Fitting a minibinder to a Burkholderia acyl carrier protein

The target, an acyl carrier protein from Burkholderia: MNQDIKRIVAQILRLSGPDQVADSASLFRELNMSPIDYVALCDALHTKVDHRVNLDNLWPFDHMLLDPQWHTGTEWTDAGWKQVCDLMNWPARDKCGAQNLDEHFSVNYIGRRIAQFG

The starting binder, 79 residues long: PPKESRFSRFLLLYYQIEKAVKEEGVSIDELMELVEEYDEEEVVEVVEAQIKYSKDPDYREFLREFLRRYREIRARRRR

Here is the predicted structure of the unmutated complex.
């Protein structure tokens, strides 16, 4: 799974090969994935890896900020933060801001997230 | 209020346009009004992504016409 994901990421970001994508590298921060690249990634994962993947469910955290069920406008609700930890596969931990989440969008995260669909 | 990242604004606009056109059946003029609060660059980026990746040819055609008119109006404003 991770090797297939790396191959897709390398193609979208025009890297020389999957070896250029470390499992833990932040795709947003370290590899400078743009919003258009994210849409392309979701489309490619949907087609080639798991048909349940879509733009909404792969990286849902920015969209969650706009729903009062999950985020008050200044902080995560308790339900929202529980959902963040569940999606990240984190044990219970102190809340952090949404800006601190994007460093965790990695090939490892994608693999774990897809496994959660099953 | 939380600061919207450029990424969050992209995704929100993406979903809003798709819902407005596919579910609510808005006209091009109504879509112009919906996107007024967004910067031209943001709107173009989202709409081009939808044209590129949508598998619905009628939706793509609607968005191409919208984008043509949108760019024309915005070019006049920049003068």

The binder's first helix covers much of the site. Its Phe7 and Phe10 meet the target around Pro35, while Leu11, Tyr14 and Tyr15 gather at target Leu55. Binder Ser8 hydrogen-bonds to target Asp62, and Leu12 rests against target Leu66. From the third helix, Tyr53 lies across target Val39, Ala40 and Asp43, and the binder's nearby Lys55 forms a salt bridge with that aspartate.

All structures and binding effects here are computed, and only experiments could confirm them. Each step makes replacements in the working design, the best binder so far.

Relative to the starting design, is the L11V and K55N variant a tighter or a looser binder? Looser, by prediction, with no reliable placement on the target. Leu11 had reached target Tyr38 and Leu55, and valine is shorter. Asparagine lacks the charge for the salt bridge to target Asp43. Either loss could be responsible, and neither replacement is kept.

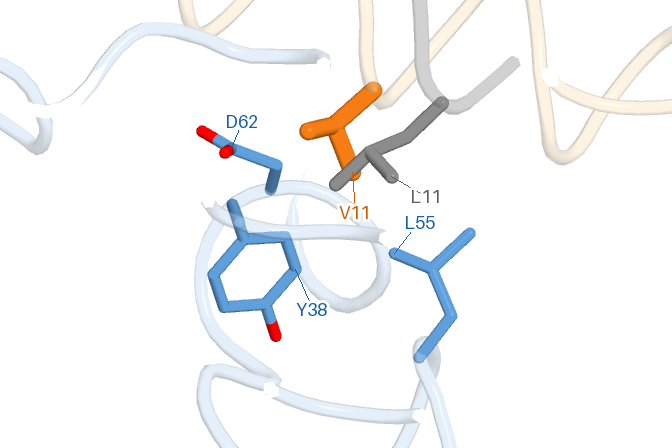
L11V beside target Tyr38, Leu55 and Asp62, with the old side chain gray, the new one orange and target residues blue. Each close-up shows one of several predicted models, with close polar atoms joined by dashes; the description keeps to bonds found in a majority of the models.

Do K3S and Y53A do anything to binding at all? Yes, they are predicted to weaken it, leaving the binder's position uncertain. Lys3 had no lasting contact, whereas Tyr53 covered target Val39, Ala40 and Asp43. Cutting that ring down to a methyl group is the likelier cause, and the starting design stays.

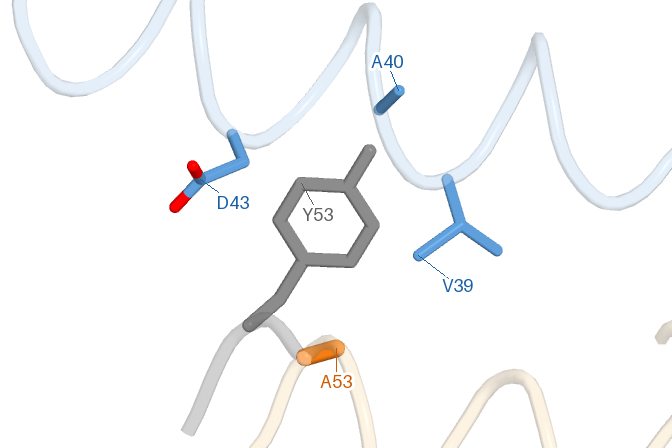
Y53A with target Val39, Ala40 and Asp43.

Do L12V and Y53F leave binding intact? Yes, computed binding is essentially untouched. Val12 still meets target Leu66, and Phe53 keeps the tyrosine's partners while adding target Ile36. The hydroxyl at position 53 therefore seems dispensable, but without a gain the pair is not adopted.

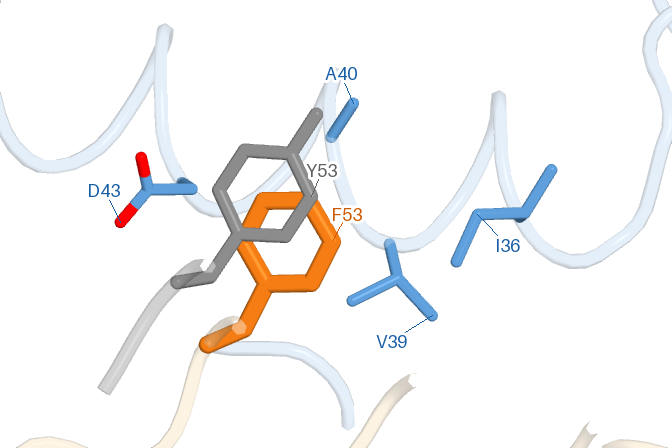
Y53F with target Ile36, Val39, Ala40 and Asp43.

Would you expect K3H and Y15M to push affinity up or down? Neither, the prediction suggests. Position 3 stays clear of the target. Met15 keeps target Asp56 and His63 but loses Leu55, including the tyrosine's hydrogen bond to its backbone, while binder Phe10 picks up target Ile36. That hydrogen bond appears inessential. The working design is unchanged.

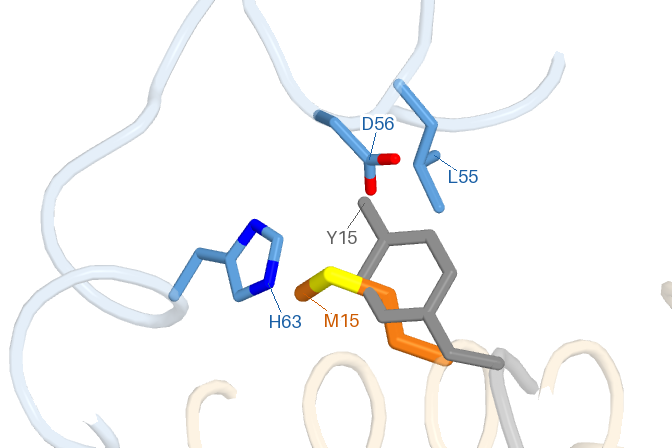
Y15M with target Leu55, Asp56 and His63.

Is the P1S and K3N variant tighter or looser? Neither, as its modelled affinity roughly matches the working design's. Both original residues lacked a regular partner, and the new Ser1 and Asn3 only graze target Gly73 and Gln99, respectively. This end of the binder seems to contribute little, and the pair is set aside.

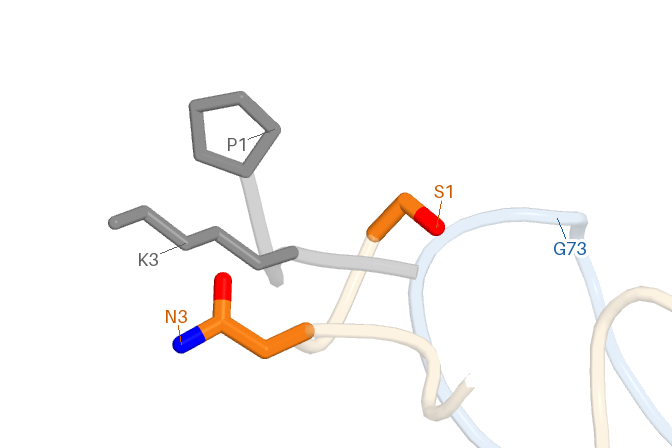
P1S and K3N near target Gly73, with the old binder laid onto the new pose.

Do Y14W and Y15F have any effect on binding? Yes, they greatly strengthen it in the model. Trp14 keeps target Leu55 and extends to Val39. Phe15 gives up the backbone hydrogen bond but stays against target Leu55, Asp56 and His63. Binder Phe10 also gains target Ile36, and binder Gln16 gains Leu66. Fuller nonpolar coverage plausibly explains the gain, though the credit cannot be divided. This becomes the working design.

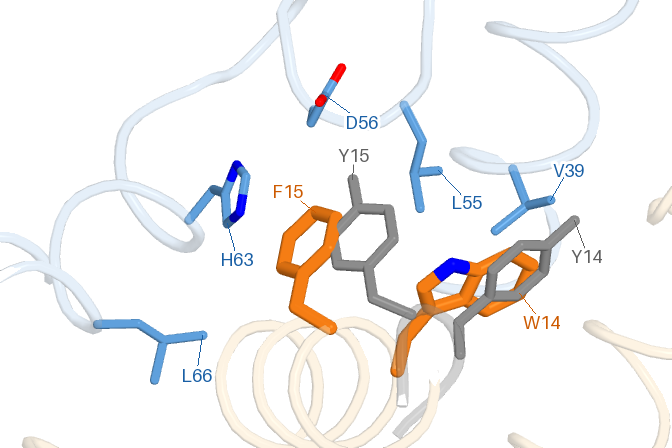
Y14W and Y15F with target Val39, Leu55, Asp56, His63 and Leu66.

Does binding survive F15R and Q16D intact? No, it is predicted to suffer. Arg15 retains only target His63 and forms no salt bridge with the neighboring Asp56. Asp16 loses target Leu66, and binder Leu11 loses a contact with Asp62. Charged groups seem poor substitutes for this packing, so Phe15 and Gln16 remain.

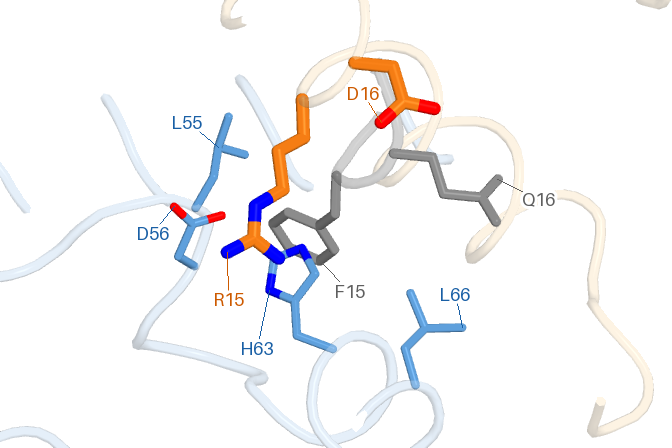
F15R and Q16D with target Leu55, Asp56, His63 and Leu66.

Which way do R6H and Y53E move affinity? Sharply down, by computation. His6 settles against target Pro35, which the arginine only brushed, but Glu53 keeps just Val39 from the tyrosine's patch. Removing the ring and introducing negative charge near target Asp43 probably outweighs that small addition. Both are discarded.

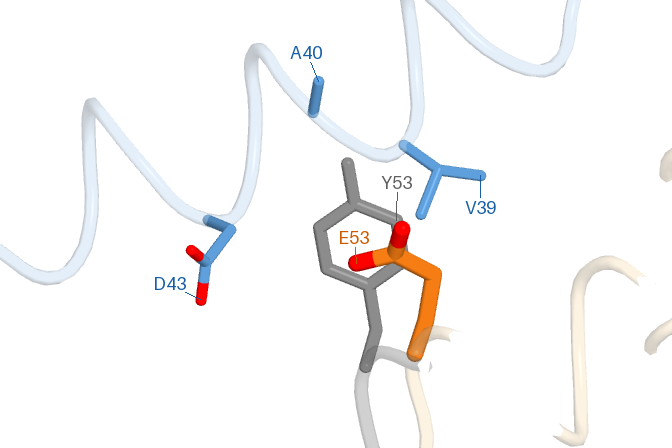
Y53E with target Val39, Ala40 and Asp43.

Does the P2V and W14E variant bind more tightly or more loosely? Much more loosely, the model indicates, and no dependable bound arrangement emerges. Pro2 only skimmed target Gly73, but Trp14 covered Val39 and Leu55. A carboxylate is costly to bury against such nonpolar residues, making W14E the main suspect. The working design stands.

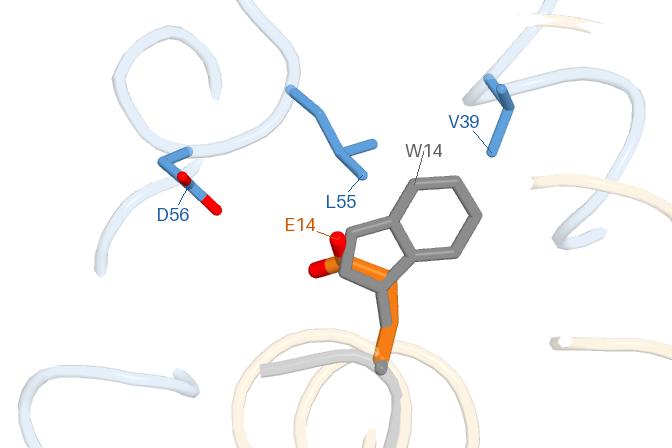
W14E with target Val39, Leu55 and Asp56.

Do E4A and L11G make a difference to binding? Yes, they are predicted to weaken it severely. Position 4 has no consistent partner either way. Gly11 abandons target Tyr38 and Leu55 and scarcely reaches Asp62, probably leaving a cavity and loosening the helix. Binder Ser5 gains a hydrogen bond to target Asp102, but binder Glu18 comes near the similarly charged Asp56. Neither replacement is retained.

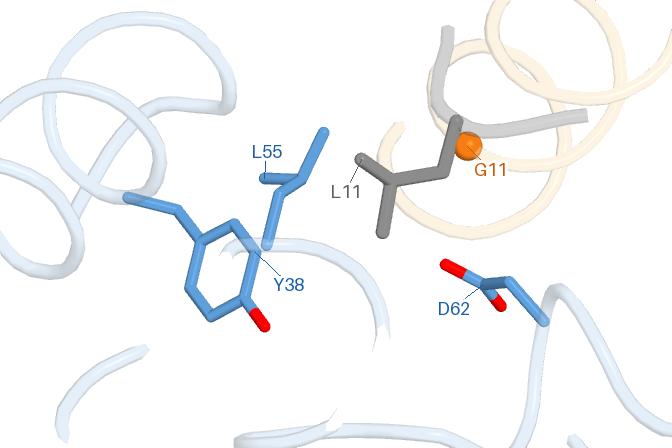
L11G with target Tyr38, Leu55 and Asp62.

With Trp14 and Phe15 now present, do L12V and Y53F leave binding intact? Yes, and they improve it in the prediction. Val12 only skims target Asp62, Leu65 and Leu66, where Leu12 had rested on the two leucines. Phe53 keeps target Val39, Ala40 and Asp43, while binder Phe10 loses Val39. These contacts do not explain the gain, but a pair that was neutral earlier can evidently help in a new setting. Both join the working design.

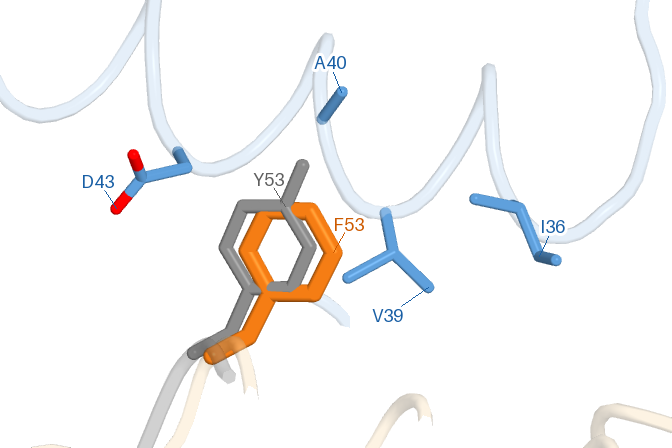
Y53F with target Ile36, Val39, Ala40 and Asp43.

What is your view of L11E and F53W: affinity up or down? Far down, as modelled, with no trustworthy placement of the binder. Glu11 would put a charge where leucine met target Tyr38 and Leu55, close to the acidic Asp62. Tryptophan may also be too bulky for the patch at target Val39, Ala40 and Asp43. Their effects cannot be separated, and both are dropped.

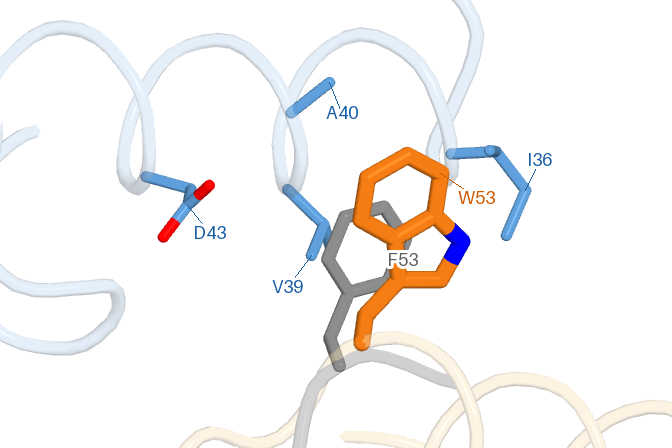
F53W with target Ile36, Val39, Ala40 and Asp43.

Compared with the working design, is the F7L and L11M variant tighter or looser? Tighter, by prediction. Leu7 keeps target Phe28, Pro35 and Tyr38, releasing only Ser34. Met11 preserves contact with target Tyr38, Leu55 and Asp62, and binder Arg6 now rests on Pro35. A smaller residue at 7 and a flexible one at 11 may fit together better around Tyr38, though the contacts hardly show why. Both are carried forward.

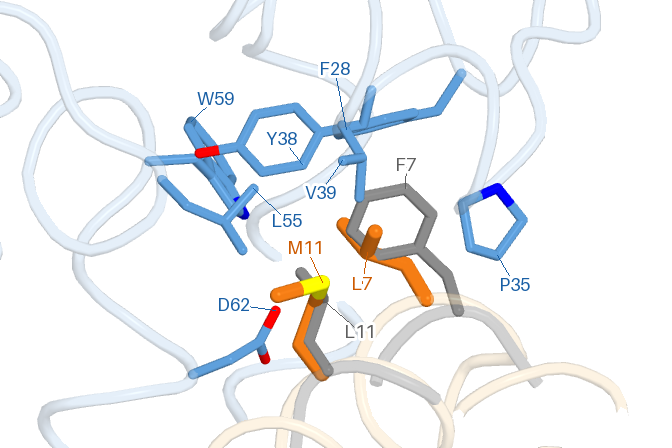
F7L and L11M with target Phe28, Pro35, Tyr38, Leu55 and Asp62.

Do M32F and E72R affect binding at all? Not really, they are neutral in the model. They sit in the binder's second and fourth helices, and neither position engages the target before or after. That probably explains why even a charge reversal passes unnoticed. The working design is left as it is.

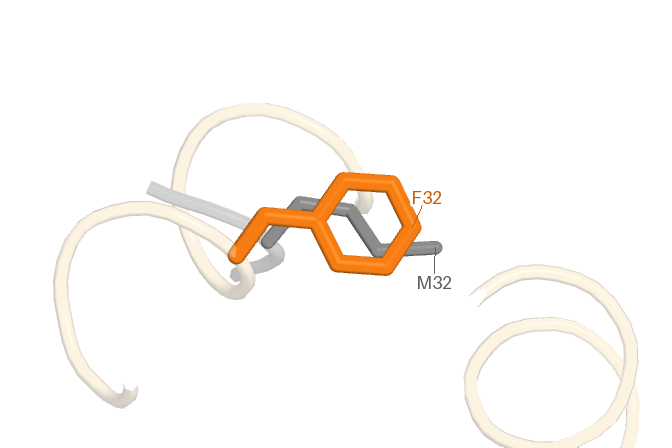
M32F, with no target residue close enough to be drawn.

Is binding preserved with S5K and F53Y? No, computed binding is impaired. Lys5 lies against target Gln99, where serine had only brushed Gln99 and Asp102, and binder Arg6 loses target Pro35. Tyr53 meets the same residues as phenylalanine. The restored hydroxyl may be unhelpful here, but the lysine could equally be responsible. Ser5 and Phe53 stay.

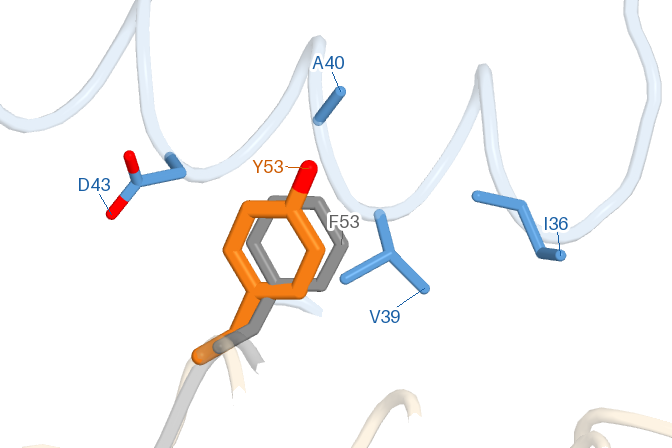
F53Y with target Ile36, Val39, Ala40 and Asp43.

Should M11V and V12W raise or lower affinity? They are predicted to lower it greatly. Val11 loses target Tyr38 and Asp62 and hardly reaches Leu55, while Trp12 leans on Leu66. The binder shifts, making some new contacts but separating its Phe10, Phe15 and Gln16 from target Ile36, His63 and Leu66, respectively. Too little reach at 11, perhaps with too much bulk at 12, seems to unseat the helix. The pair is rejected.

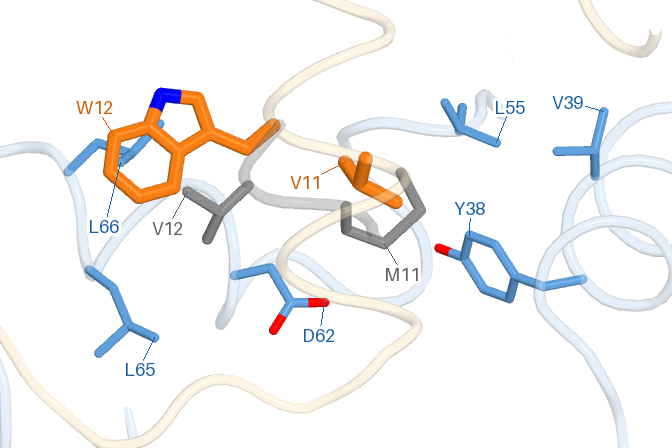
M11V and V12W with target Tyr38, Leu55, Asp62, Leu65 and Leu66.

Is the E4Y and S5D variant a tighter or a looser binder? Neither, with expected affinity about the same. Tyr4 loses the glutamate's faint contact with target Gln99, which Asp5 still grazes. Binder Leu7 also slips off target Tyr38 without an evident net cost. These loop positions seem peripheral, and the working design is retained.

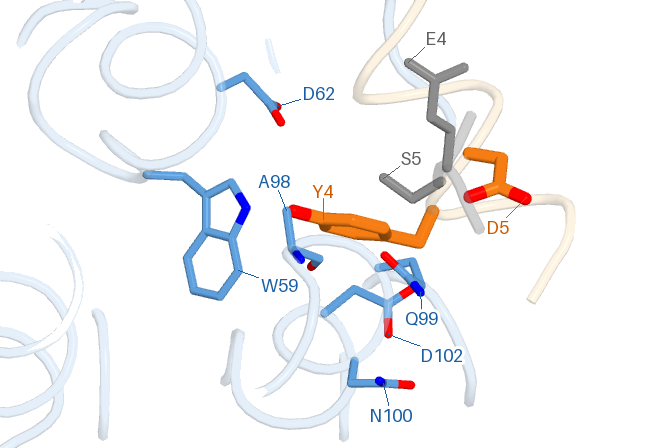
E4Y and S5D near target Gln99 and Asp102, with the old binder laid onto the new pose.

Do R6K and F15D change binding? Yes, they weaken it greatly in the prediction. Lys6 keeps target Pro35. Asp15 hydrogen-bonds to target His63, but it gives up the ring's packing and sits near the negative Asp56. Binder Ser8 loses its hydrogen bond to target Asp62, and Met11 loses Tyr38 and Asp62. Repulsion and lost packing at 15 are the likely causes, and neither replacement is kept.

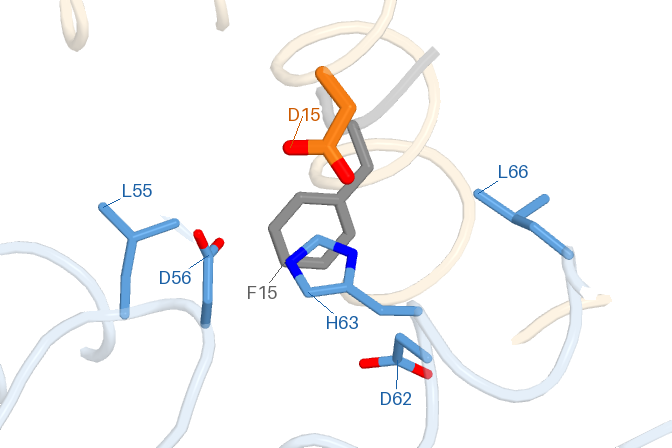
F15D with target Leu55, Asp56, Asp62, His63 and Leu66.

The best design overall carries F7L, L11M, L12V, Y14W, Y15F and Y53F. It is predicted to bind far better than the start, with a confidently modelled interface.

Its sequence: PPKESRLSRFMVLWFQIEKAVKEEGVSIDELMELVEEYDEEEVVEVVEAQIKFSKDPDYREFLREFLRRYREIRARRRR

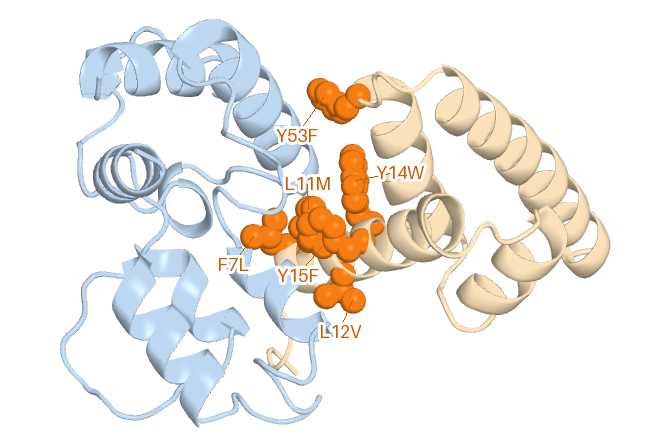
The whole final complex, with the target pale blue, the binder pale orange and side chains that differ from the start as orange spheres.

For this target, the predictions favor a largely nonpolar face on the binder's first helix. Position 11 wants a long hydrophobic side chain, methionine or leucine, to reach target Tyr38 and Leu55. Tryptophan at 14 spans target Val39 and Leu55, and phenylalanine at 15 covers Leu55, Asp56, Asp62 and His63, though tyrosine and methionine were comparable to each other there in the starting design. Leu7 and Phe10 cover the region around target Pro35, and a modest side chain such as valine suffices at 12.

On the third helix, the predictions favor a single aromatic ring at 53, with phenylalanine in the best design. That design also keeps the hydrogen bond from binder Ser8 to target Asp62, the salt bridge from binder Lys55 to target Asp43, and contacts from Gln16 to target Leu66 and from Glu45 to target Ile36.

They argue against short residues at 11 or 53, charges at 11, 14, 15 or 53, and possibly tryptophan at 12 or 53. Acidic side chains look especially ill suited, since the target has aspartates at the edges of these patches. Because the replacements came in pairs, these preferences are inferences, and a neutral pair may be worth revisiting once the rest of the interface has changed.